User: The target is a helix-turn-helix transcriptional regulator from Blautia.

Target sequence: MGKSPILKESERRICMILKAARVNAGFSQSQVGKVLQVSKSTVSRWERGETPVDEKTKYKLSILYQVDLEQLEFKNQKEK

Starting antibody Fv, with heavy (HC) and light (LC) chains each numbered sequentially: VH: QVQLQESGPGLVAPSQSLSITCTVSGFSSTDSIDNWVRQPPGKGLEWLGMIVFSVLEIYNSALKSRLSISKDNSKSQVFLKMNSLHTDDTARYYCARRGDKGRDYWGQGTTLTVSS VL: DIVLTQSPASLSASVGETVTITCRASGNIDIPIAWYQQKQGKSPQLLVYSTSNLADGVPSRFSGSGSGTQYSLKINSLQPEDFGSYYCQHFTPEQNTFGGGTKLEIK

Model: All structures and outcomes here come from prediction, and none from experiment.

User: What does serine in place of LC Ile31 do?

Model: It is predicted to be beneficial, and this design becomes the current lead. In CDR-L1, isoleucine only grazes target Asn24, whereas serine hydrogen-bonds to its backbone. A smaller side chain may fit this polar spot more easily.

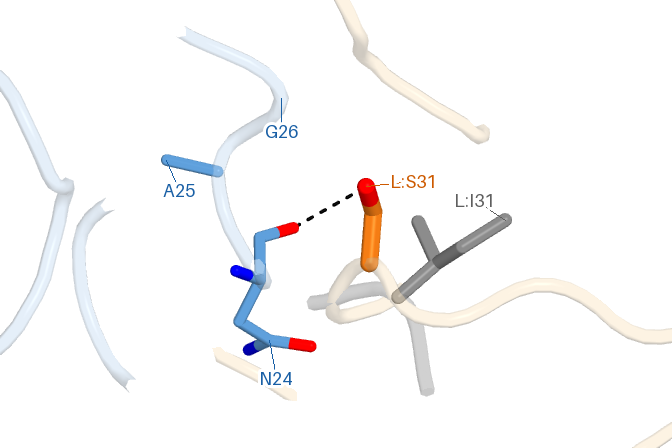
Serine in place of LC Ile31 near target Asn24, with the old side chain gray, the new one orange and the target blue. Only one of the repeated predictions is pictured each time, with dashes for its possible hydrogen bonds; only those that persist from model to model count as bonds in the text.

User: How about threonine in place of HC Arg98, with leucine in place of HC Asp100?

Model: The pair is expected to hurt. In CDR-H3, Arg98 hydrogen-bonds to target Gln66 and Asp100 to target Tyr59. The replacements still touch those residues, and leucine adds target Ser62, but both bonds vanish. Extra packing apparently cannot compensate, though either substitution could be responsible.

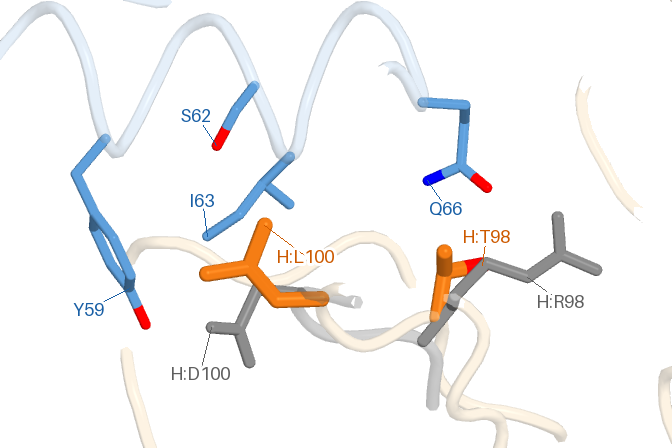
Threonine in place of HC Arg98 and leucine in place of HC Asp100, with target Tyr59, Ser62, Ile63 and Gln66.

User: And arginine in place of HC Val55?

Model: The predicted effect is neutral. This CDR-H2 valine rests against target Lys34 and Val35. Arginine gives up Lys34 but hydrogen-bonds to Gln37 and the Val35 backbone. Those bonds bring no clear gain, so the current lead keeps valine.

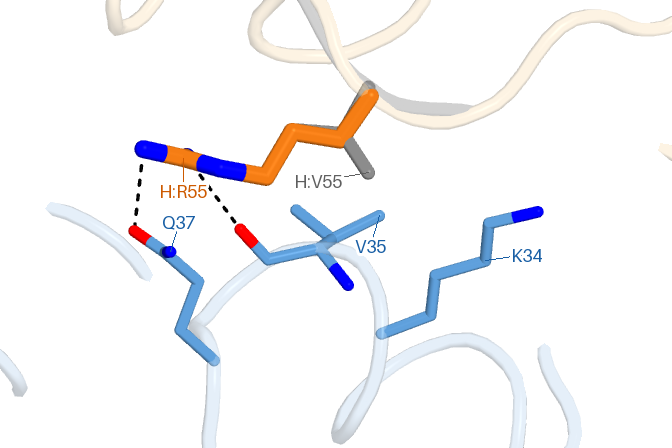
Arginine in place of HC Val55, beside target Lys34, Val35 and Gln37.

User: What if that arginine comes with proline in place of HC Lys101?

Model: Computed binding goes up, and both substitutions enter the current lead. Arginine makes the same bonds as before. In CDR-H3, proline trades lysine's salt bridge to target Glu70 for packing against target Gln66, Val67 and Asp68, while HC Arg98 loses its bond to Gln66. Since arginine alone changes little, proline probably tips the balance, perhaps by fitting closely and stiffening the loop.

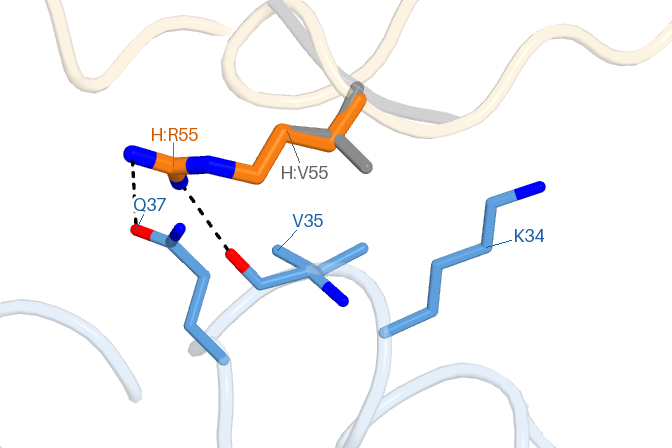
Arginine in place of HC Val55 in this paired step, with target Lys34, Val35 and Gln37.

User: What follows from glutamine in place of HC Arg55 and aspartate in place of LC Tyr49?

Model: This design comes out far behind in the prediction. Glutamine touches target Gln37 but loses both of arginine's hydrogen bonds. The framework tyrosine's bond to target Asp68 disappears, as does the one from LC Ser50 to the target's Gln66 backbone. Placing aspartate near Asp68 may cause charge repulsion, but neither substitution is tested alone.

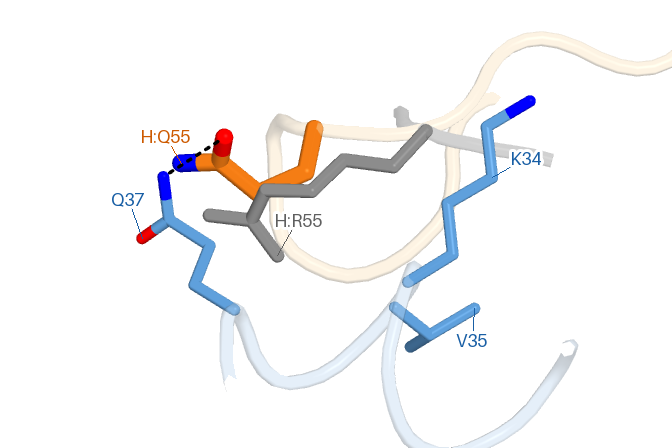
Glutamine in place of HC Arg55, near target Lys34, Val35 and Gln37.

User: What about arginine in place of LC Asn53?

Model: It is predicted to be neutral and is not kept. The CDR-L2 asparagine brushes target Gln71; arginine packs against it and forms a salt bridge with target Asp68. Exposure to water may limit what that charge pair is worth.

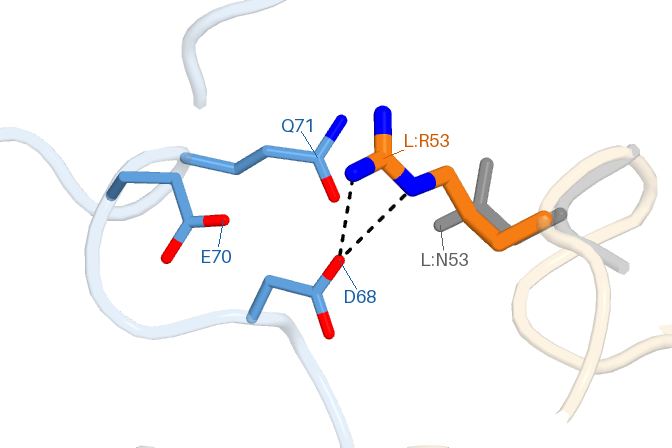
Arginine in place of LC Asn53, with target Asp68, Glu70 and Gln71.

User: Suppose that arginine is joined by proline in place of LC Phe91?

Model: Computed binding again holds level, so neither is adopted. Arginine bridges to target Asp68 and now hydrogen-bonds to Gln71. In CDR-L3, proline, like phenylalanine, hardly reaches target Ala25, suggesting that the aromatic ring offers the target little.

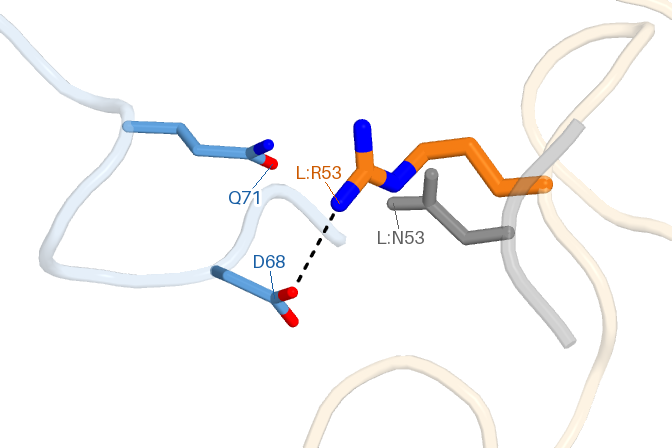
Arginine in place of LC Asn53 in this paired step, beside target Asp68 and Gln71.

User: How does asparagine in place of LC Thr92 fare?

Model: It comes out about even in the prediction, and threonine stays. This CDR-L3 position loosens its contact with target Ala25 and Gly26, while neighboring LC Pro93 picks up Ala25 and LC Asn53 bonds to target Gln71. These small shifts may cancel.

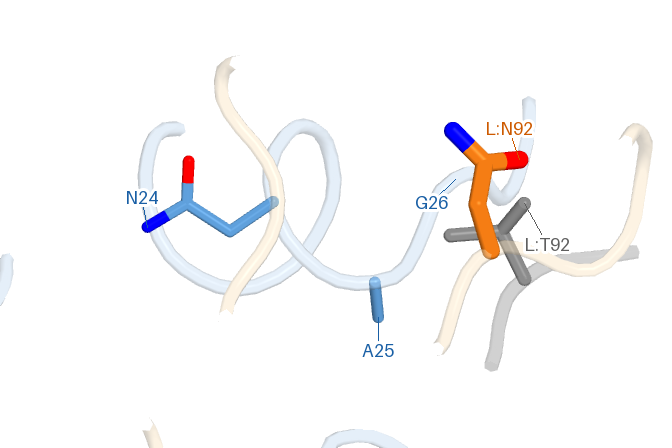
Asparagine in place of LC Thr92, near target Asn24, Ala25 and Gly26.

User: And serine in place of HC Asp31?

Model: Little change is predicted, and the current lead stands. The CDR-H1 aspartate forms a salt bridge with target Lys60, while serine only skims Lys60 and Ile63. That bridge therefore looks dispensable.

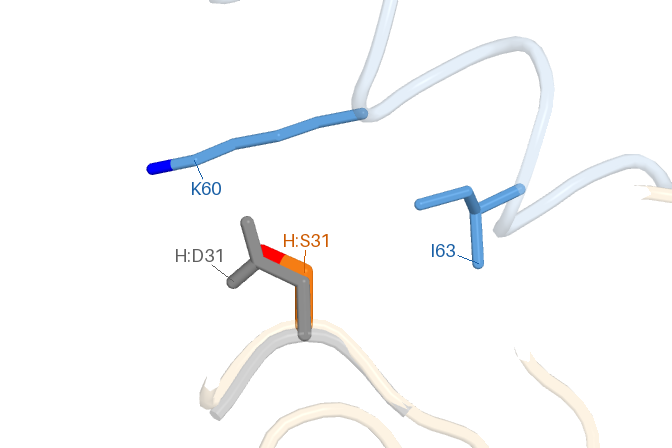
Serine in place of HC Asp31, with target Lys60 and Ile63.

User: What happens with glycine in place of LC Ser31?

Model: The predicted effect is neutral, so serine remains. Glycine loses the bond to the target's Asn24 backbone and scarcely touches that residue. Serine's earlier advantage may thus owe more to removing isoleucine's bulk than to adding a bond.

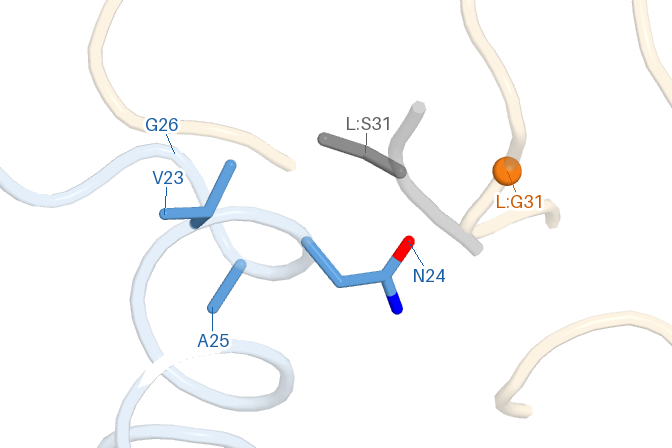
Glycine in place of LC Ser31, near target Val23, Asn24, Ala25 and Gly26.

User: Next door, what about glutamine in place of LC Pro32?

Model: It is expected neither to help nor to hurt, and is set aside. Both residues lie against target Asn24, and glutamine adds a hydrogen bond to its backbone. Losing proline's rigidity might offset that.

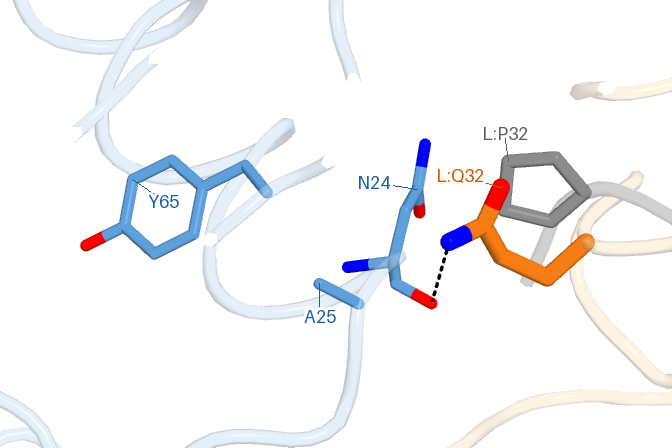
Glutamine in place of LC Pro32, with target Asn24, Ala25 and Tyr65.

User: Consider glutamine in place of HC Asp31 and asparagine in place of HC Leu56.

Model: Computed binding goes down sharply, and the antibody adopts a different pose. Position 31 leaves target Lys60 for Leu69. In CDR-H2, leucine sits against target Phe27, Gln31 and Val35, whereas asparagine merely grazes Tyr59. Because serine is tolerated at HC 31, losing leucine's hydrophobic contact is the likelier cause, though this step cannot separate the two.

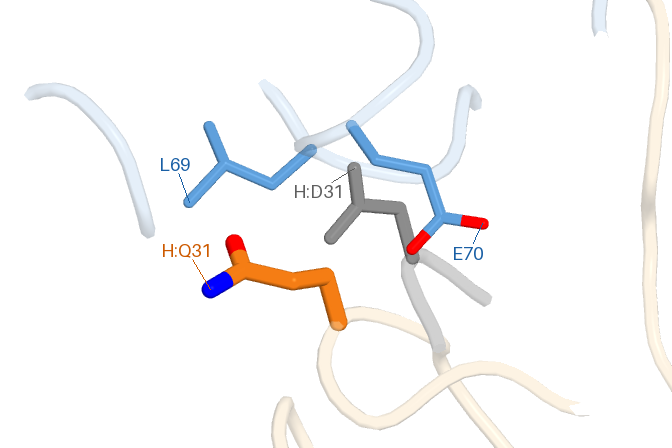
Glutamine in place of HC Asp31 near target Leu69 and Glu70, with the old binder laid onto the new pose.

User: How about histidine in place of LC Asp30, plus valine in place of LC Pro93?

Model: Together they are predicted to be neutral, and neither carries forward. Position 30 stays at the fringe of target Asn24. Valine keeps proline's contact with target Phe27 and loses Gly26, but its backbone NH, which proline lacks, allows a hydrogen bond to the target's Ala25 backbone. The exchange seems roughly even.

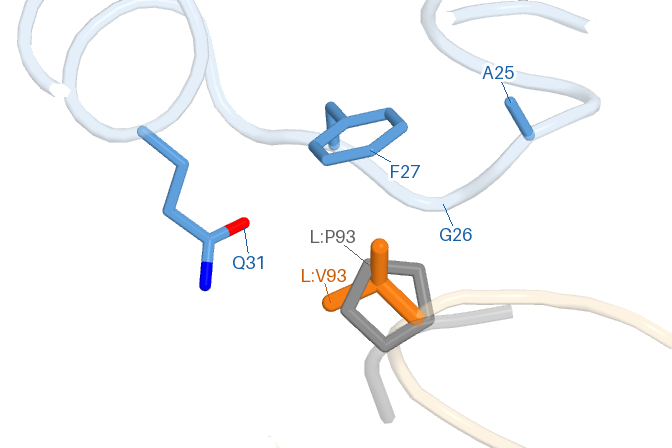
Valine in place of LC Pro93, with target Ala25, Gly26, Phe27 and Gln31.

User: And asparagine in place of LC Glu94?

Model: Computed binding is about unchanged, so glutamate stays. Both CDR-L3 residues only brush target Gln31, with asparagine also skimming Gly26. The charge seems unimportant this far out.

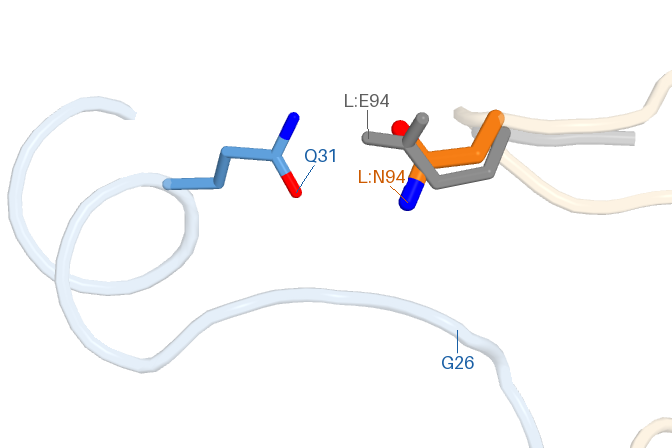
Asparagine in place of LC Glu94, near target Gly26 and Gln31.

User: What do threonine in place of HC Leu56 and leucine in place of LC Asp30 do?

Model: Their predicted effect is negative, and the current lead is retained. Threonine keeps target Val35 and bonds to the Lys34 backbone, but loses Phe27 and Gln31. The pose shifts, and HC Phe53 slips off target Val35 and Leu64. LC 30 remains peripheral, just reaching target Gly26, so suspicion again falls on losing Leu56, without proof.

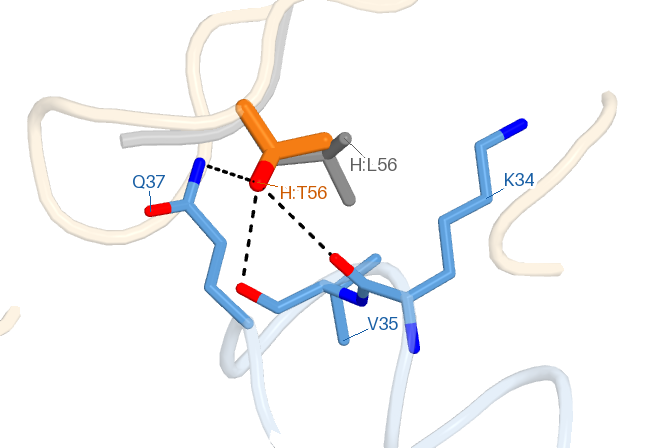
Threonine in place of HC Leu56 near target Lys34, Val35 and Gln37, with the old binder laid onto the new pose.

User: Which design is best overall, and what does this target want?

Model: The design from step four, carrying LC Ser31, HC Arg55 and HC Pro101, comes out far ahead of the start in the prediction, with a confidently modelled interface.

Its sequence: VH: QVQLQESGPGLVAPSQSLSITCTVSGFSSTDSIDNWVRQPPGKGLEWLGMIVFSRLEIYNSALKSRLSISKDNSKSQVFLKMNSLHTDDTARYYCARRGDPGRDYWGQGTTLTVSS VL: DIVLTQSPASLSASVGETVTITCRASGNIDSPIAWYQQKQGKSPQLLVYSTSNLADGVPSRFSGSGSGTQYSLKINSLQPEDFGSYYCQHFTPEQNTFGGGTKLEIK

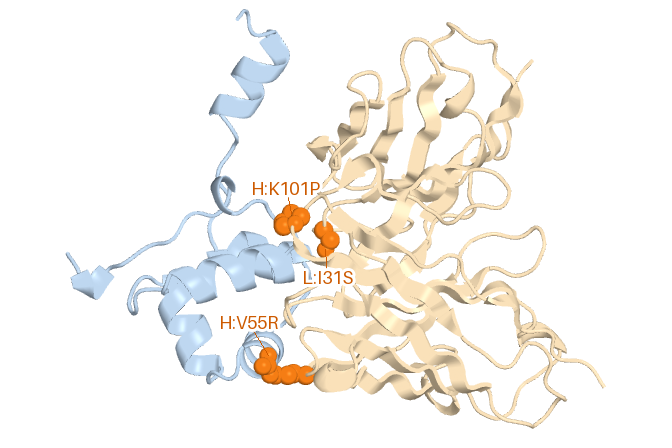
The whole final complex, with the target pale blue, the binder pale orange and side chains differing from the start as orange spheres.

The predictions favor a hydrophobic CDR-H2: Leu56 against target Phe27 and Val35, and aromatic Phe53, never varied here, against target Val35, Leu36, Lys60, Ile63 and Leu64. They also favor a small residue at LC 31 beside target Asn24, and proline at HC 101 along target Gln66 to Asp68, accompanied by HC Arg55. Polar HC Arg98 and Asp100 look worth keeping, as does LC Tyr49, which bonds to target Asp68.

Extra salt bridges and hydrogen bonds at the rim bring little predicted gain. The substitutions to avoid, each seen only in a pair, are smaller polar residues at HC 56, aspartate at LC 49 with glutamine at HC 55, and threonine at HC 98 with leucine at HC 100.